Mutating a minibinder against a Bacteroidota four helix bundle protein

The target is a four helix bundle protein from Bacteroidota.

Target sequence: MSFQDFTKLDVWIFARKVTNSIYTLTKKFPSSEQFGLTNQMRRCAVSVPSNIAEGCGRHTTKGKLVFFYISRGSLFELETQLYISLDQNFIDEIVFSEALEEIQASKKLLNGFINYFKKLEDGK

Starting binder sequence: MKELYKKLKNASPEEFDKLAKELAEKFGVKDDPEIPFFNLLIVAQGGEDEEDVEEFEKYLKRLLEEQ

Predicted structure:
Amino acid sequence: MSFQDFTKLDVWIFARKVTNSIYTLTKKFPSSEQFGLTNQMRRCAVSVPSNIAEGCGRHTTKGKLVFFYISRGSLFELETQLYISLDQNFIDEIVFSEALEEIQASKKLLNGFINYFKKLEDGK
Amino acid sequence: MKELYKKLKNASPEEFDKLAKELAEKFGVKDDPEIPFFNLLIVAQGGEDEEDVEEFEKYLKRLLEEQ
């Protein structure tokens, strides 16, 4: 199976949706956060689908996994930043819960994706 | 459904290739079946408990409707 057409993979599609949700909710952050939490969350969110795509372009299974792990790390970082956004009252509990649900769904898909490549590497 | 979930959850990459062909024939999926069933496999392998079987079933239903 070729993974070079990553745009049809649900793991990438869900990560892209998370990124879009982060851009939407951070538009409402105070302008004082433009180079603070707004910037940090947007960069972190973009990192998730970007590293999935980067890994898909790598030749070896080990090379792929490096980027998939970076992508998962970015999801954990983003989740933390979402909690901070709630603590600062930049978002309400409804917006928080909806975004968290999307992040958690993306994490489950990414875990399954990583597990597939781990099994592929272990079978060598 | 529980049997399919367990098969996909425990499938090696080699086993999946064979299973995807069988599933494509069984469900009449004709156009580019590798990616839809790979997405389904990933859902199964990302699951942790029995409640994820129900999410797997919903995902499979949606996948087949999109074909």

Every structure and outcome here is a computed prediction, not a measurement.

The first mutant carries F37A and F38Y, and the model expects binding to fall sharply relative to the parent sequence, meaning the best design so far. In the binder's third helix, Phe37 has no steady contact with the target, while Phe38 nestles among the target's Met1, Phe3, Leu9, Phe113 and Tyr116. The mutant cannot be placed reliably on the target. Tyrosine may push a polar hydroxyl into this greasy pocket, but losing the neighboring ring could also matter.

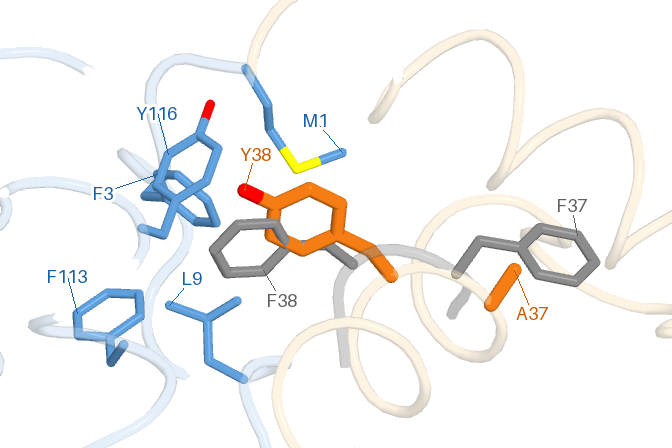
F38Y and F37A, with old side chains in gray, new ones in orange, and target residues Met1, Phe3, Leu9, Phe113 and Tyr116 in blue. The close-ups each come from a single predicted structure, whose polar contacts are dashed; the text counts only contacts that most of the models share.

When F38M is modeled alone, the complex is strongly destabilized. The binder's Phe38 ring is gone from the pocket, and no convincing arrangement of the two proteins emerges. Methionine is hydrophobic too, so greasiness seems insufficient. The pocket probably favors a flat, rigid ring against its own aromatic residues.

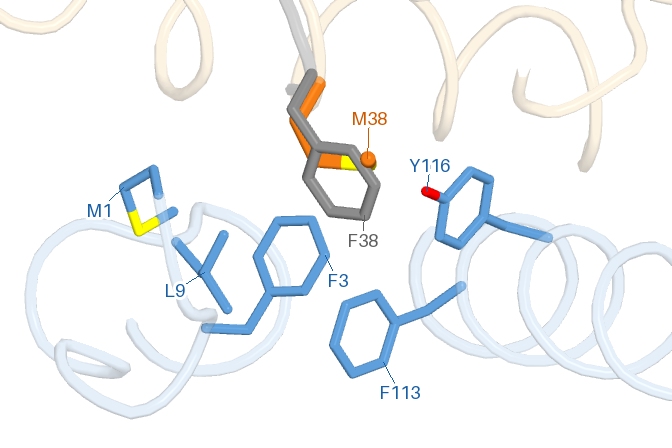
F38M beside target residues Met1, Phe3, Leu9, Phe113 and Tyr116.

I35E and L41W on the binder send predicted binding far below that of the parent sequence. Both sit in the third helix, where Ile35 rests against the target's Met1 and Lys8, and Leu41 against its Tyr116. The mutant's placement is too uncertain to read new contacts. Glutamate might pair with a lysine but gives up hydrophobic surface, and tryptophan may be too bulky. Either could be responsible.

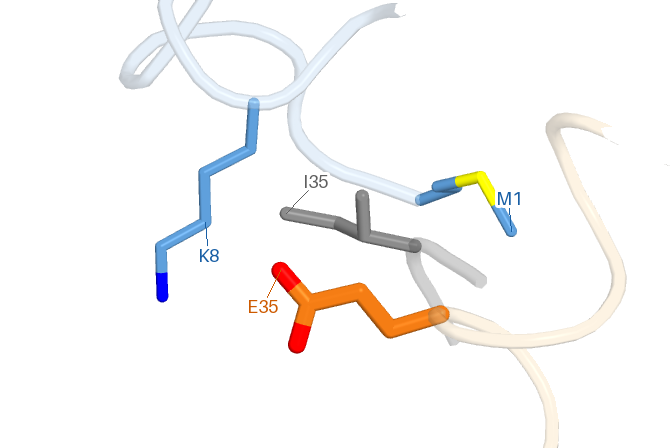
I35E beside target residues Met1 and Lys8.

With V43M, the binder is predicted to grip the target more avidly. Val43, in the third helix, only grazes the target's Leu109, whereas methionine brushes both Lys108 and Leu109. The binder's Glu55, in the fourth helix, also gains a salt bridge to that lysine. The longer, flexible side chain may help this edge of the interface settle. V43M joins the parent sequence.

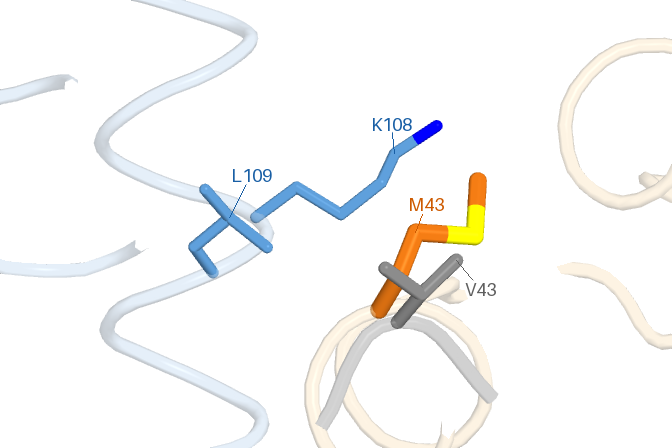
V43M beside target residues Lys108 and Leu109.

For N39W with E55D, the model expects a steep drop in binding. The binder's Asn39, in the third helix, hydrogen bonds to the backbone of the target's Lys8 and Asp10, an arrangement that bulky tryptophan is unlikely to reproduce. Aspartate at binder position 55 keeps the charge but has less reach toward the target's Lys108. The mutant has no dependable bound structure, and the two effects cannot be separated.

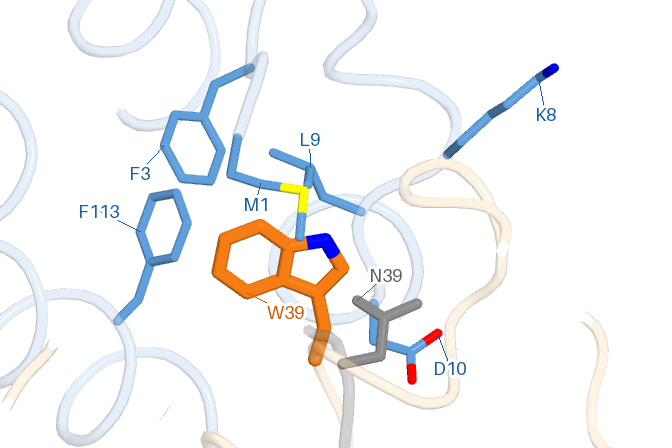
N39W among target residues including Lys8, Leu9 and Asp10.

When A11G and G47P are modeled, the complex is destabilized. Both lie in binder loops. Position 11 keeps its hydrogen bond to the target's Lys119, which makes sense for a bond made through the backbone. Gly47 lightly touches the target's Lys108, and proline loses that contact. Glycine loosens a backbone and proline restricts it, so altered loop shape is a plausible cause.

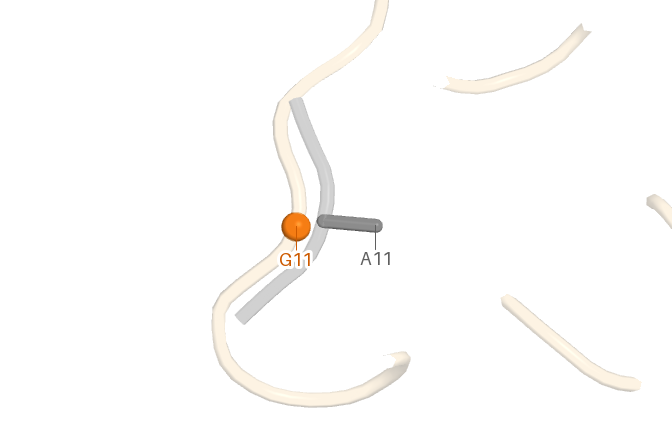
A11G, with no target residue close enough to draw.

F38Y and E55Q on the binder leave predicted binding far below the parent sequence, with no trustworthy placement on the target. Glutamine lacks the charge for the salt bridge to the target's Lys108, and tyrosine again adds a hydroxyl to the ring that fills the hydrophobic pocket. Both mutants carrying F38Y fare badly, which casts suspicion on it, though neither isolates it.

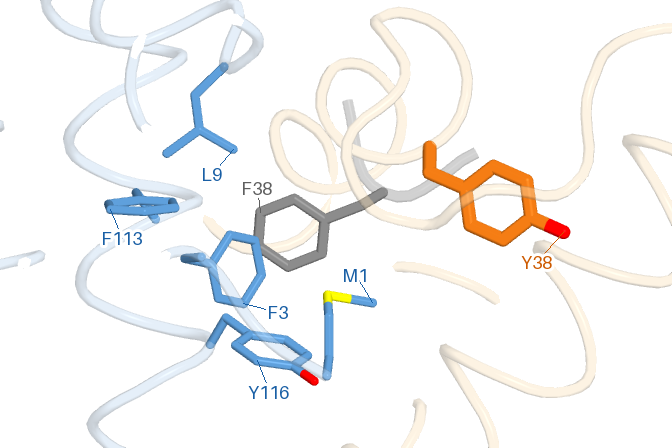
F38Y beside target residues Met1, Phe3, Leu9, Phe113 and Tyr116.

With K18E and K61E, the binder is expected to bind more avidly. These positions, in its second and fourth helices, make no steady target contact before or after, so contacts do not explain the gain. A more negative binder might suit the lysines around the target site, but that is conjecture. Both mutations are carried forward.

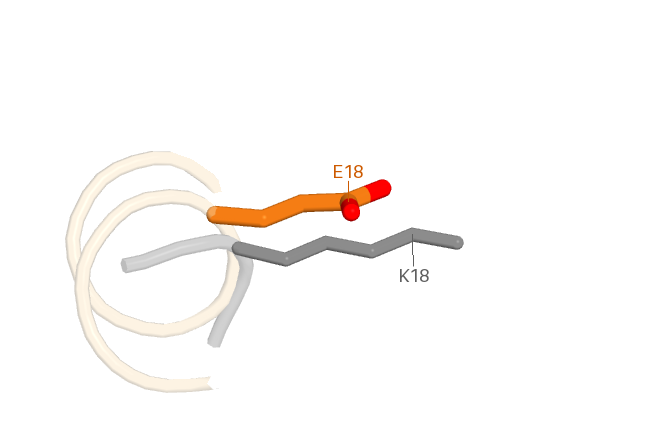
K18E, with no target residue close enough to draw.

For P13A with F38G, the model expects binding to fall a long way, and it finds no reliable complex. Pro13, in the binder's second helix, lies against the target's Tyr116, Lys119 and Leu120, and alanine offers less surface there. Glycine at binder position 38 leaves nothing to fill the pocket. Given the F38M result, that loss alone could be enough.

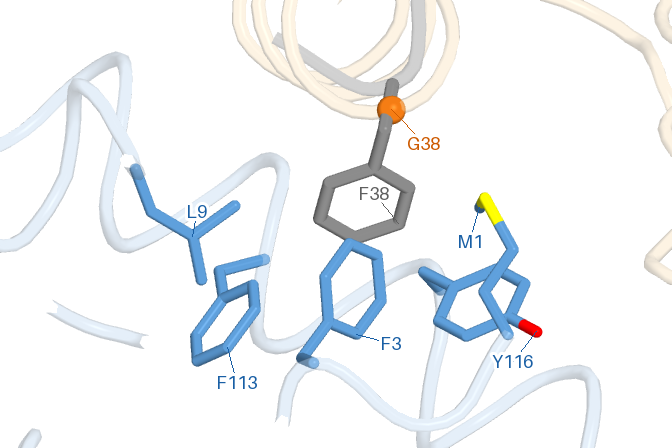
F38G beside target residues Met1, Phe3, Leu9, Phe113 and Tyr116.

When F38W and I42Y are modeled, the complex is severely destabilized. The binder's Ile42, one helical turn from Phe38, fits against the target's Leu109, Gly112, Phe113 and Tyr116. Enlarging both side chains may overcrowd the center of the interface, although the mutant's position is too uncertain to show a particular clash.

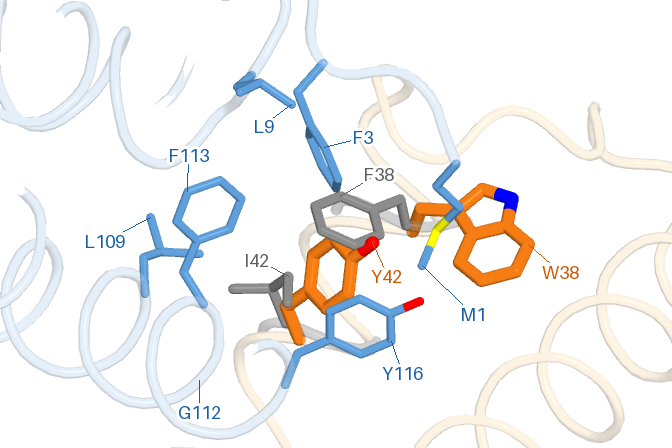
I42Y and F38W among target residues including Phe3, Leu9, Leu109, Gly112, Phe113 and Tyr116.

D17E on the binder leaves predicted binding about level with the parent sequence. Asp17, in the second helix, just brushes the target's Met1, and glutamate keeps the charge but makes no lasting contact. That touch apparently matters little, and the mutation is not kept.

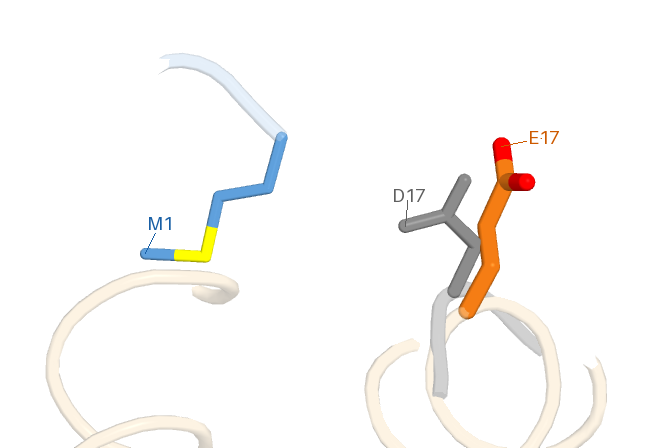
D17E beside target residue Met1.

With D31N, the binder is predicted to bind much as before. This binder loop position has no steady target contact as either aspartate or asparagine, so its charge seems dispensable. The parent sequence stays as it is.

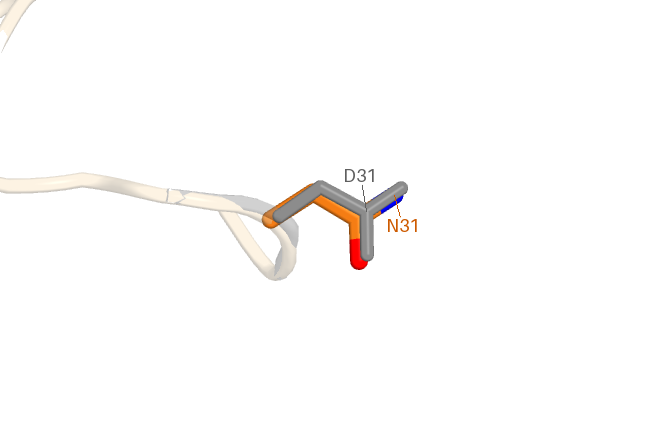
D31N, with no target residue close enough to draw.

For E34M with G46Y, the model expects binding to fall sharply. Yet both of these third-helix positions gain contacts. Met34 packs against the target's Met1, which glutamate only grazes. Gly46 skims the target's Lys108, Asn111 and Gly112, whereas Tyr46 presses on Gly112 and Asn115 and hydrogen bonds to the latter. Meanwhile, the binder's Ile35 shifts from the target's Met1 to Asp5 and Leu9, and the binder's Ile42 loses the target's Phe113 and Tyr116. The added bulk may lever the helix out of its seat, trading central packing for contacts at the edges.

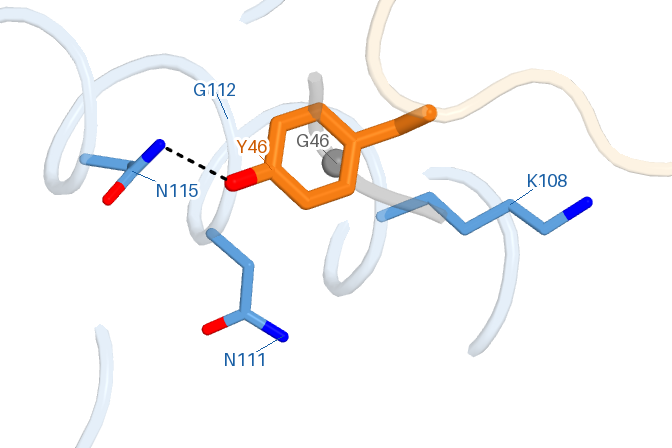
G46Y beside target residues Lys108, Asn111, Gly112 and Asn115.

When K9E and A11Y are modeled, the complex is greatly destabilized. The binder's Lys9, in the first helix, and Ala11, in the following loop, make only light contact with the target's Lys119 in the parent sequence. Such contacts hardly explain so large a loss, and the mutant has no clear bound arrangement. Tyrosine may disturb the loop leading to the binder's Pro13.

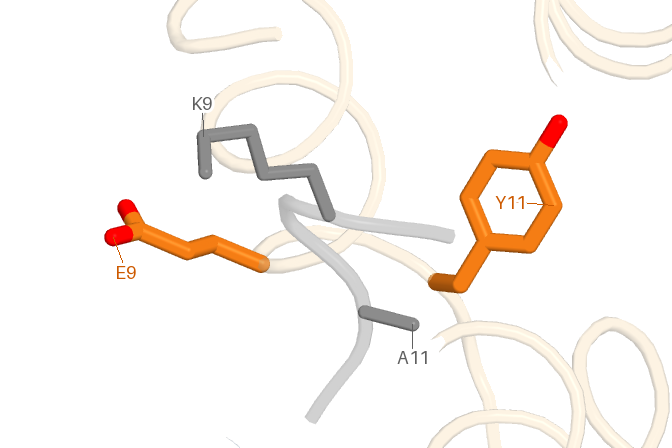
K9E and A11Y laid onto the pose of the parent sequence, with no target residue close enough to draw.

D31N and P36V on the binder raise predicted binding above the parent sequence. Neither position contacts the target steadily, before or after. Since D31N alone makes little difference to the same parent, the gain points to P36V, alone or in combination. Proline cannot donate a backbone hydrogen bond, and replacing it may let the third helix present its side chains better. Both mutations are kept.

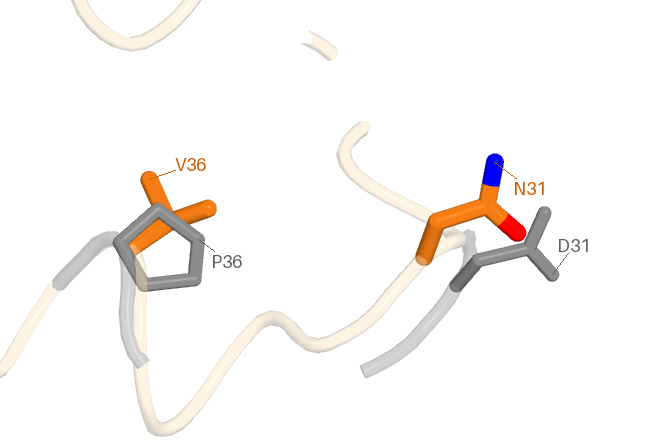
D31N and P36V, with no target residue close enough to draw.

With E34A and I42F, the binder is expected to bind less avidly. Binder position 34 grazes the target's Met1 either way. Ile42 now sits against the target's Val11, Gly112 and Phe113, while phenylalanine reaches Phe3, Gly112, Phe113 and Tyr116. The binder's Phe16, Met43 and Gln45 gain contacts, but its Pro13 loses the target's Tyr116 and Leu120, and its Lys9 loses a backbone hydrogen bond to the target's Lys119. The larger ring may tilt the binder away from that patch. Neither mutation is kept.

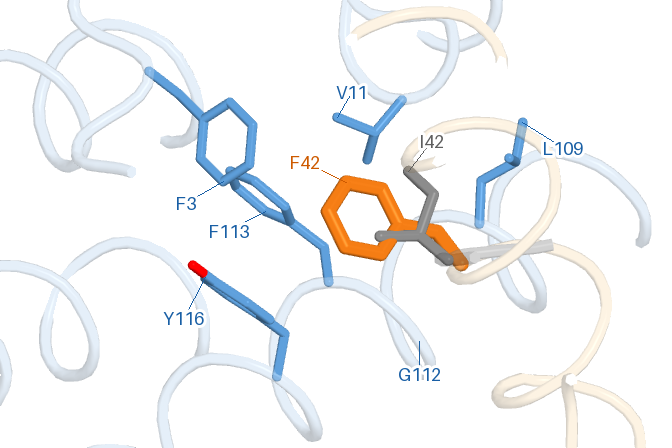
I42F beside target residues Phe3, Val11, Leu109, Gly112, Phe113 and Tyr116.

The best design overall carries K18E, D31N, P36V, V43M and K61E. It is predicted to bind far better than the starting design, and its interface is modeled with confidence.

Final binder sequence: MKELYKKLKNASPEEFDELAKELAEKFGVKNDPEIVFFNLLIMAQGGEDEEDVEEFEKYLERLLEEQ

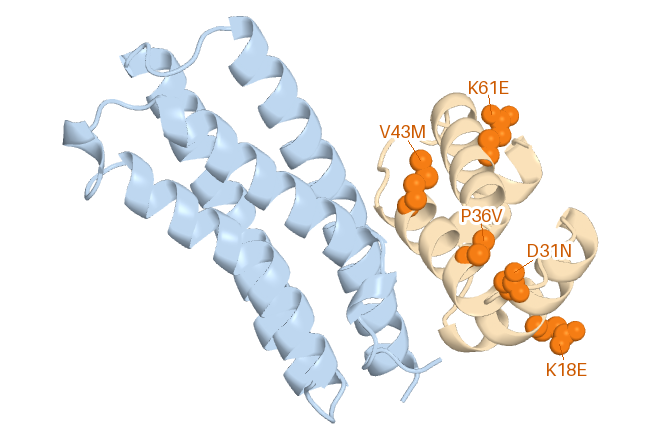
The whole final complex, with the target in pale blue, the binder in pale orange, and side chains that differ from the start as orange spheres.

The predictions favor a binder whose third helix lays closely fitted hydrophobic side chains against the target. Binder position 38 appears to want phenylalanine for the pocket formed by the target's Met1, Phe3, Leu9, Phe113 and Tyr116. Every mutant replacing it fares far worse, although only methionine is tested alone. Around it, the favored binder keeps Ile35, Leu41 and Ile42, uses methionine at 43 against the target's Leu109, and retains Pro13 against the target's Tyr116, Lys119 and Leu120.

Polar contacts surround this modeled core. The binder's Asn39 bonds to the target backbone at Lys8 and Asp10, and its Tyr59 and Arg62 also engage that aspartate. Acidic binder residues meet target lysines, Asp32 pairing with Lys8, and Asp52 and Glu55 with Lys108. Backbone hydrogen bonds link the binder's Lys9 and Ala11 to the target's Lys119, and the binder's Gln45 to the target's Asn115.

On the evidence of paired mutations, the predictions discourage large aromatic residues at binder positions 11, 39, 41, 42 and 46, a negative charge at 35, and shortening or neutralizing Glu55. They favor preserving the central fit and making changes at its rim or away from the target, since new contacts can come at the expense of existing ones.